# Designing a Nanobody Against a Greasy Helical Surface with Polar Edges

The target is a phage envelope protein, and the binder is a nanobody. The site poses a mixed chemical problem: helices present a broad greasy surface, glutamines interrupt it, and strands and loops add polar groups and exposed backbone at its edge. A binder has to fill the greasy parts without stranding charge there, and still satisfy the polar groups nearby.

Throughout this document, structures and binding effects alike are computed inferences, not laboratory observations. Residues are numbered sequentially along each chain, so nanobody numbers may differ from standard antibody schemes.

Target sequence: MSKAIENLLNAQQFAMSIRSQIGGFPYLAEALRKAGITRNIWNLPSCQSIYLTEYGSVVSQGTPLVNTTVDIPLFDREALIKALRIDQAGQSSFPEFLKASWEAGVVSYIVDFKKRVVIYYGVLGESYSEDYPAVEIG

Starting nanobody: EVQLVESGGGQVETGGSLRLSCQASGSISDLDLVAWFRQRPGKEREFVATISRLLSVTTYGSSVKGRFTISRDNAKSTVYLQMNSLKPEDTAVYYCYALEGFRFSWGQGTQVTVSS

The two are predicted to dock like this:
Amino acid sequence: MSKAIENLLNAQQFAMSIRSQIGGFPYLAEALRKAGITRNIWNLPSCQSIYLTEYGSVVSQGTPLVNTTVDIPLFDREALIKALRIDQAGQSSFPEFLKASWEAGVVSYIVDFKKRVVIYYGVLGESYSEDYPAVEIG
Amino acid sequence: EVQLVESGGGQVETGGSLRLSCQASGSISDLDLVAWFRQRPGKEREFVATISRLLSVTTYGSSVKGRFTISRDNAKSTVYLQMNSLKPEDTAVYYCYALEGFRFSWGQGTQVTVSS
């Protein structure tokens, strides 16, 4: 097991071990940042997830949304925001969120753990970003 | 959020075995981590075991290492905890716990009682 994979695994286990009240995404994101993870990058058609770490980079393959030749949906900022709010309210699973984001024209997104921002990209250079708050974990 | 339903708890004598199940909604192969925690009477929840999505790496709490085995069956969307050589100190409510897409989810718990 490479150092990069070991570091990512330990970071995820560290995030899991935190006993403080879990406030959703910002707390997991801060745990990963403290463990040396700098960015997470999602490619939505393939559902490949890339982690950039202090020890190198890791790719993780999920279940692809797209397994054939299809048109890429046009970027629809309002549809993306709707999908985000449904998911933030706990009303979608992660696969459902990824599918809704893809249908809203998102081809990739980046979580920047240092800047505490998530940036969603369309294929023609469109983008939408949301900051998340700094939090303290034990 | 992923839903988790534990089963397989019950009463067993010291030295016995039990197998707990945690069934997840959707595909467990996409869950970044699945873990078992337990809460012994009068104690805080404590870590028991985890299985990672990355290379299916398993880790165990020191008090259960060598006696408990975590595994998964992707076709059944289920994670198992095989508990062997059970001791009265293993008496607890056992909780399934999962991480998916920056979300944590808990199951409702299943009671394990180990009699002397």

In the starting model, the binder's F102, in CDR3, sits among the target's F25, L28, L32, N40 and F113. Its neighbor R103 forms a salt bridge with the target's D87. CDR1 and CDR2 cover the helix around the target's L9, Q12 and M16, while D30 and R53 reach the polar edge at T63 and Q61. Each candidate below is compared with the parent sequence, meaning the best design so far.

## 1. L33M and Y97R

How does the helix around M16 respond when two neighboring binder residues change together? L33, in CDR1, packs against the target's Q12, Q13 and M16. Y97, in CDR3, packs against M16.

Result: Predicted affinity rises, and both substitutions enter the parent sequence. M33 keeps all three of the old contacts. R97 still packs on M16 and adds hydrogen bonds to the backbone of M16 and I18. Those polar contacts may contribute, but the pair was tested together, so neither substitution can claim the gain.

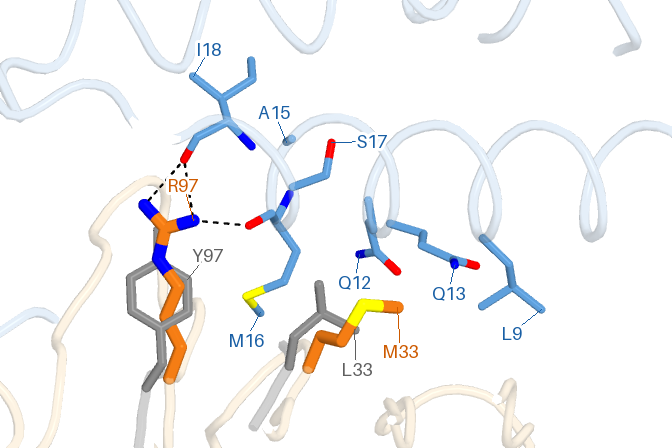
Close-up of L33M and Y97R, with old side chains gray, new ones orange, and the target's L9, Q12, Q13, A15, M16, S17 and I18 in blue. These views use one predicted model apiece and draw its polar contacts as dashes; the description keeps to bonds found in a majority of the models.

## 2. D32S and R53T

Can smaller, uncharged side chains serve at these two positions? D32, in CDR1, only grazes the target's Q12. R53, in CDR2, hydrogen-bonds to S60 and to the backbone of Q61.

Result: The predicted effect is negative, and the parent sequence stays. S32 still just grazes Q12, while T53 has no steady contact with the target. The short threonine probably cannot replace arginine's polar reach, though the change at D32 may also matter.

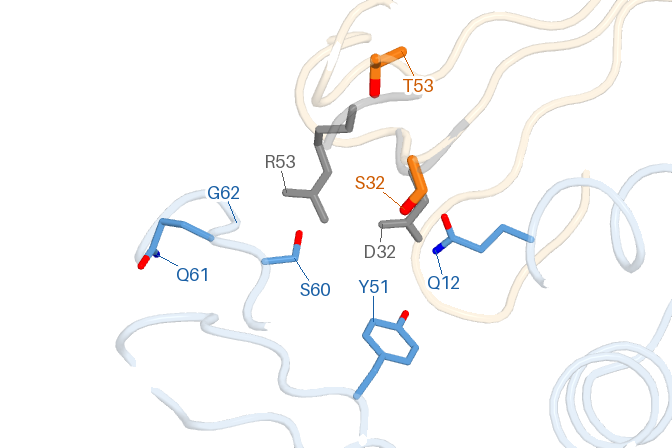
Close-up of D32S and R53T, with the target's Q12, Y51, S60, Q61 and G62.

## 3. R53K

Does it matter which positively charged side chain occupies position 53? The parent's R53 hydrogen-bonds to the target's S60 and to the backbone of Q61.

Result: This substitution is expected to help, and K53 joins the parent sequence. Lysine keeps both hydrogen bonds, and the neighboring L54 now packs on S60. A long, positively charged side chain evidently suits this polar edge in the model, but the contacts do not fully explain why lysine outranks arginine.

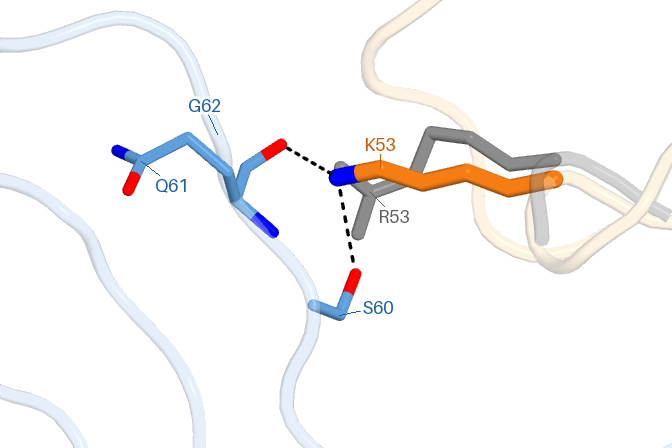
Close-up of R53K, with the target's S60, Q61 and G62.

## 4. E100Q

Is the negative charge at position 100 important? E100, in CDR3, lies against the target's F94 and P95, two residues that offer its charge no obvious partner.

Result: Predicted affinity is essentially unchanged, so the parent sequence keeps E100. Q100 packs on the same two residues. The likely reading is that the charge counts for little here, since glutamine has a similar size and makes the same contacts.

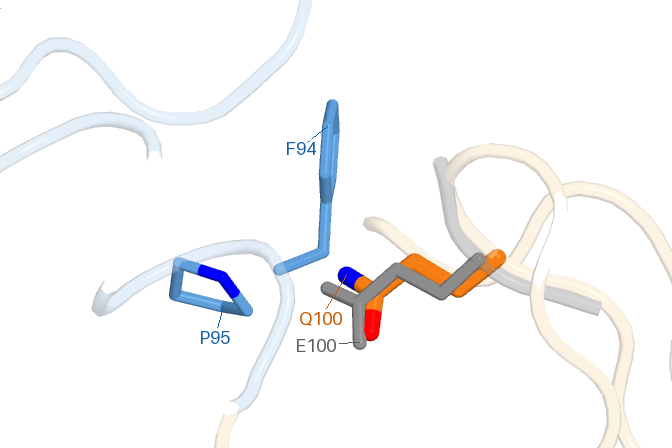
Close-up of E100Q, with the target's F94 and P95.

## 5. L55R

What if a greasy CDR2 residue becomes a charged one? L55 packs against the target's M1 and I5, both hydrophobic.

Result: Predicted affinity falls, and L55 remains. R55 only brushes M1 and loses I5 altogether. Nearby, T50 no longer packs on Q13, nor L54 on S60. Arginine's charge is probably a poor match for this greasy patch, which offers it no partner in the model.

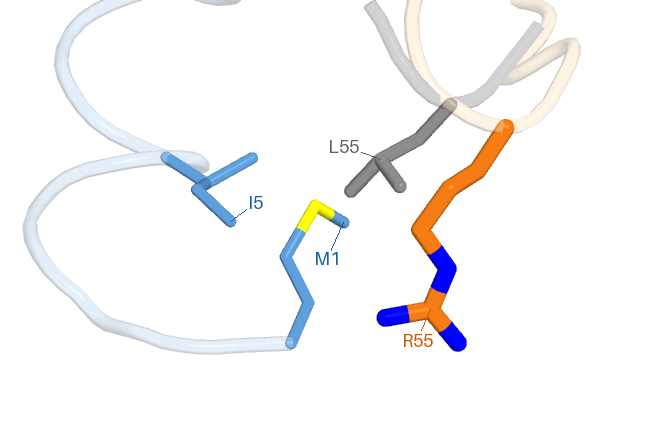
Close-up of L55R, with the target's M1 and I5.

## 6. K53S and F104W

How does a shorter CDR2 side chain combine with a larger CDR3 aromatic? K53 hydrogen-bonds to the target's S60 and the backbone of Q61. F104 packs on A15, M16 and L28.

Result: The pair is expected to hurt, and the parent sequence is unchanged. S53 loses its steady contacts, as T53 did. W104 reaches A15, I18, G23, Y27 and L28 and hydrogen-bonds to the backbone of A15, but it no longer packs on M16, and neither do the binder's A35 and F37. Losing lysine's polar contacts is a plausible cause, but the tryptophan's share cannot be separated.

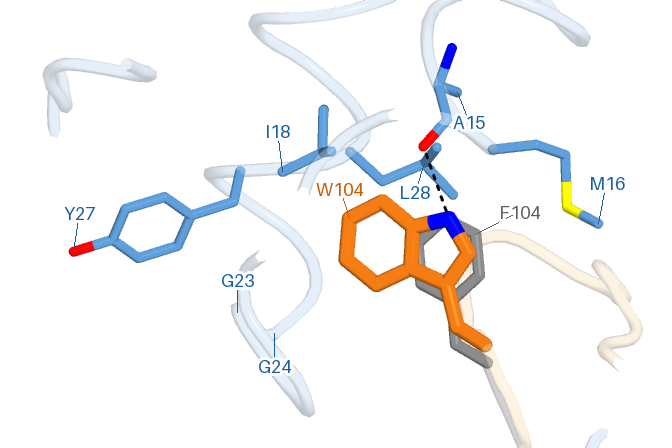
Close-up of F104W, with the target's A15, M16, I18, G23, G24, Y27 and L28.

## 7. S52Y and F102Y

Would two tyrosines make better use of the surface? S52, in CDR2, barely meets the target's L9. F102 sits among F25, L28, L32, N40 and F113.

Result: Predicted affinity falls sharply, and neither tyrosine is kept. Y52 packs on L9 and hydrogen-bonds to its backbone and to Q13. Y102 hydrogen-bonds to N40 and picks up V111. Elsewhere, T50 and T59 lose their contacts with Q13, and E1 loses a backbone hydrogen bond with S92. The new contacts look favorable, so they do not explain so large a drop.

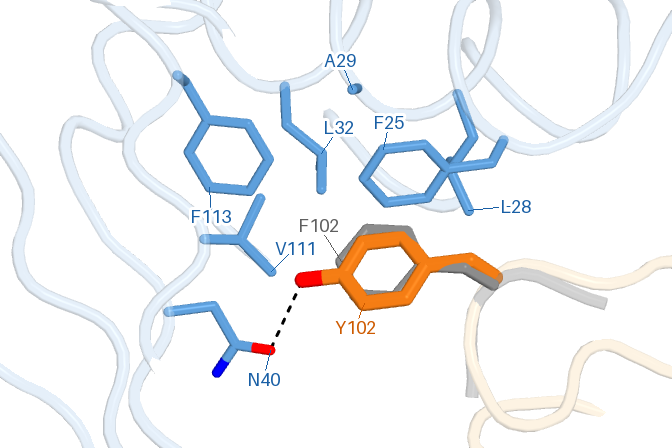
Close-up of F102Y, with the target's F25, L28, A29, L32, N40, V111 and F113.

## 8. S52G and V57I

Can CDR2 trade a small polar residue for glycine while its valine grows slightly? S52 only grazes the target's L9, and V57 packs on that same leucine.

Result: The predicted effect is strongly negative, so S52 and V57 both stay. G52 has no steady contact, whereas I57 keeps L9 and adds M1. T50 loses its packing on Q13. These modest shifts do not account for the size of the drop, and the two substitutions cannot be told apart.

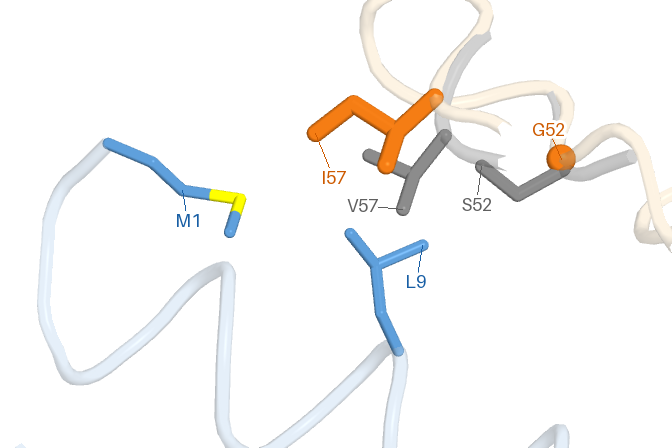
Close-up of S52G and V57I, with the target's M1 and L9.

## 9. V34M and F102V

What happens when CDR1 gains a longer side chain and the CDR3 aromatic is replaced by a small aliphatic one? V34 hardly meets the target's M16. F102 packs on F25, L28, L32, N40 and F113.

Result: Predicted affinity drops by a large margin, and the parent sequence holds. V102 keeps only F25 of its five partners, and M34 has no steady contact. Valine is probably too small to fill the space phenylalanine occupied, although V34M may add to the loss.

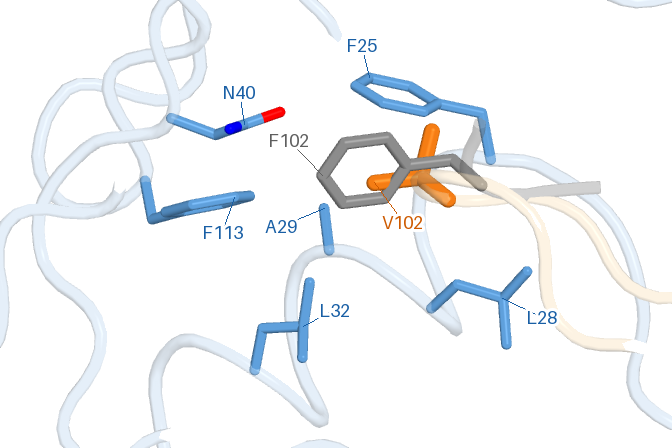
Close-up of F102V, with the target's F25, L28, A29, L32, N40 and F113.

## 10. D32N

Does position 32 need its negative charge? D32 makes only light contact with the target's Q12, and asparagine is nearly the same size but neutral.

Result: The substitution is expected to hurt badly, and D32 stays. N32 lightly touches Q12 and Y51. R103 stops packing on F94 but gains a hydrogen bond to the backbone of S92. Loss of charge is the most obvious chemical difference, yet the contacts show no partner for it, so the cause remains uncertain.

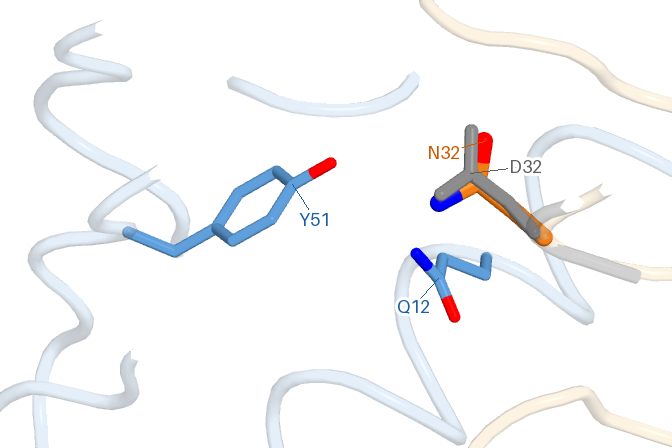
Close-up of D32N, with the target's Q12 and Y51.

## 11. A98D

Can CDR3 accept a charge next to the target's M16? A98 is small and only skims that methionine.

Result: Predicted affinity falls steeply, and A98 is retained. D98 still only skims M16, but the whole modelled pose shifts. D30 loses its hydrogen bonds to T63, while I28 gains contacts with W42, T63 and P95. A likely reason is that a negative charge sits poorly beside a greasy methionine.

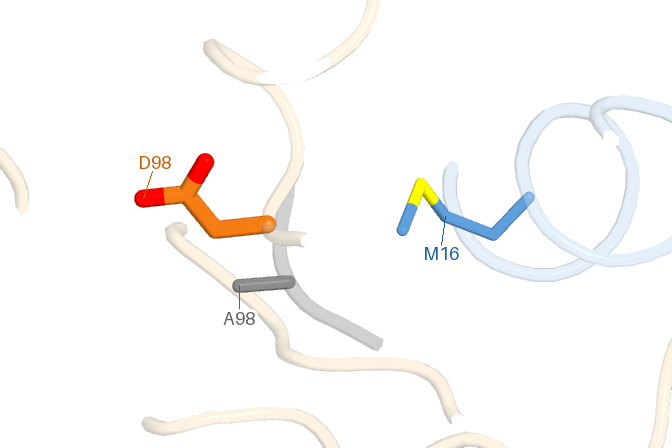
Close-up of A98D, with the target's M16.

## 12. F102W

How does the largest aromatic side chain fare at position 102? The parent's F102 packs on the target's F25, L28, L32, N40 and F113.

Result: The predicted effect is positive, and W102 enters the parent sequence. Tryptophan keeps all five partners, adds F94 and V111, and hydrogen-bonds to Y109. R103 gains hydrogen bonds to the backbone of D87 and S92, though its packing on F94 disappears. The larger aromatic surface probably fills this mostly greasy pocket better.

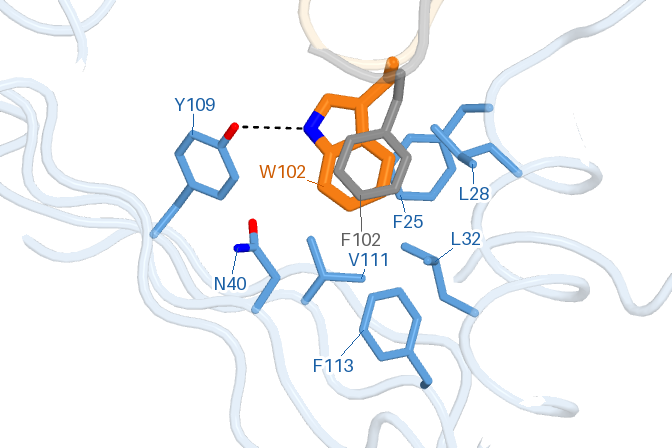
Close-up of F102W, with the target's F25, L28, L32, N40, Y109, V111 and F113.

## 13. M33H and R97L

What if the polar and greasy roles at positions 33 and 97 are swapped? M33 packs on the target's Q12, Q13 and M16. R97 packs on M16 and hydrogen-bonds to its backbone.

Result: Predicted affinity rises, and both substitutions are carried forward. H33 hydrogen-bonds to Q12 while still packing on Q12 and M16, and L97 packs on M16. The new arrangement plausibly matches a polar group to glutamine and a greasy one to methionine, but the two effects are not separated.

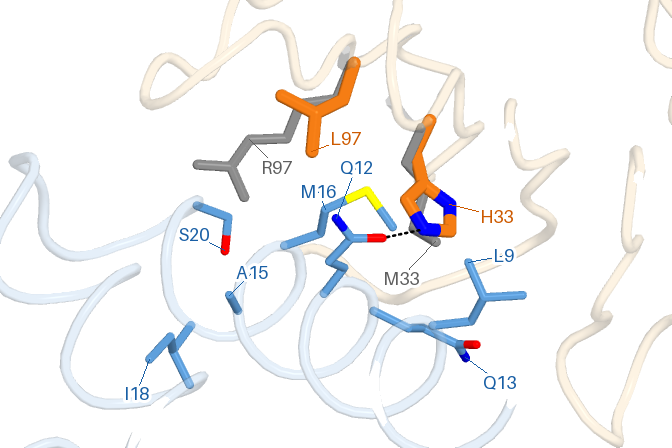
Close-up of M33H and R97L, with the target's L9, Q12, Q13, A15, M16, I18 and S20.

## 14. H33D and L99I

Can an acidic residue take over from histidine while a CDR3 leucine changes shape? H33 hydrogen-bonds to the target's Q12 and packs on Q12 and M16. L99 packs on Q12.

Result: The pair is expected to hurt severely, and the parent sequence stays. The model does not settle on a reliable placement, so no new contacts can be read. Aspartate's negative charge may be unwelcome near M16, but L99I could also be responsible.

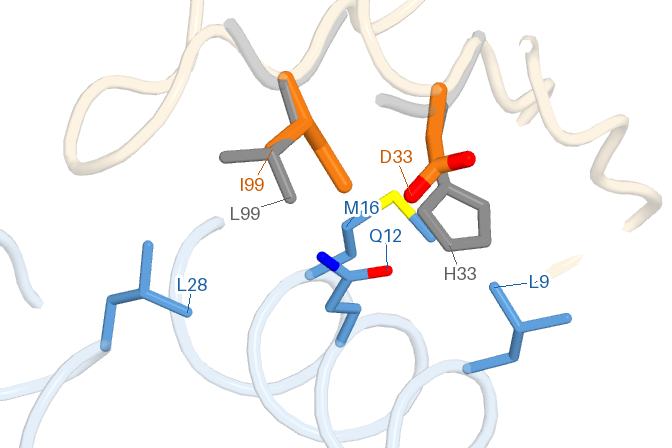
Close-up of H33D and L99I, laid onto the earlier design's pose, with the target's L9, Q12, M16 and L28.

## 15. H33M and V57I

Does methionine at position 33 work alongside a slightly larger residue at position 57? H33 hydrogen-bonds to the target's Q12 and packs on Q12 and M16. V57 packs on M1 and L9.

Result: Predicted affinity falls heavily, and H33 and V57 are kept. M33 packs on L9, Q12, Q13 and M16 but gives up the hydrogen bond to Q12. I57 touches the same residues as valine. D30 loses G62, and both F37 and T50 lose M16. The missing polar contact may matter, but V57I clouds the comparison.

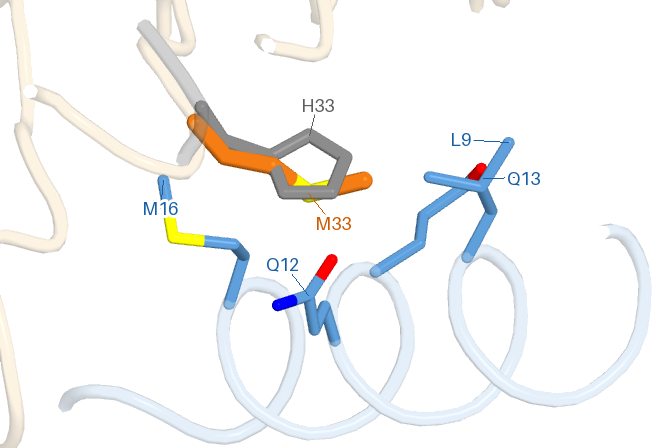
Close-up of H33M, with the target's L9, Q12, Q13 and M16.

## The best design and what this target wants

The best design carries L33H, R53K, Y97L and F102W relative to the start, and its predicted affinity is far higher.

Final nanobody: EVQLVESGGGQVETGGSLRLSCQASGSISDLDHVAWFRQRPGKEREFVATISKLLSVTTYGSSVKGRFTISRDNAKSTVYLQMNSLKPEDTAVYYCLALEGWRFSWGQGTQVTVSS

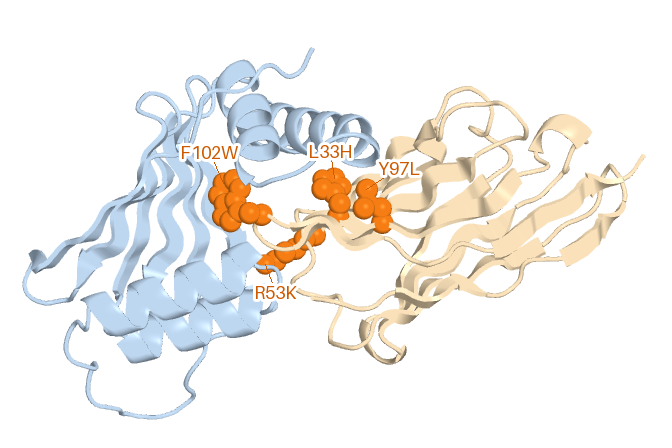
The whole final complex, with the target pale blue, the binder pale orange, and side chains that differ from the start shown as orange spheres.

The predictions favor a large aromatic at binder position 102, in the pocket lined by the target's F25, L28, L32 and F113. Tryptophan beats phenylalanine in a direct comparison; valine and tyrosine fare much worse, though each was tested with a partner. Beside it, R103 keeps its salt bridge with D87 in the final model, a contact worth preserving even though it was never tested directly.

At position 53, the predictions favor a long, positively charged side chain that can reach S60 and Q61, with lysine ahead of arginine. Short threonine and serine lose those contacts, again in paired tests. Around Q12 and M16, histidine at 33 with leucine at 97 is the best combination found, though their separate contributions are unknown.

Greasy contacts need greasy partners: leucine at 55 is favored over arginine against M1 and I5, and small alanine at 98 over aspartate near M16. D32 is best left alone, even though its contacts do not reveal why. V57 also looks worth keeping, since isoleucine appears in two much weaker candidates, each time with a companion change. Position 100 is more forgiving, as glutamate and glutamine are predicted to perform alike.

The broader lesson is to fill the pocket, match polar groups at the edge, and keep unpartnered charge off the greasy surface. Added contacts alone are a poor guide: several candidates gain them and are still predicted to bind less well.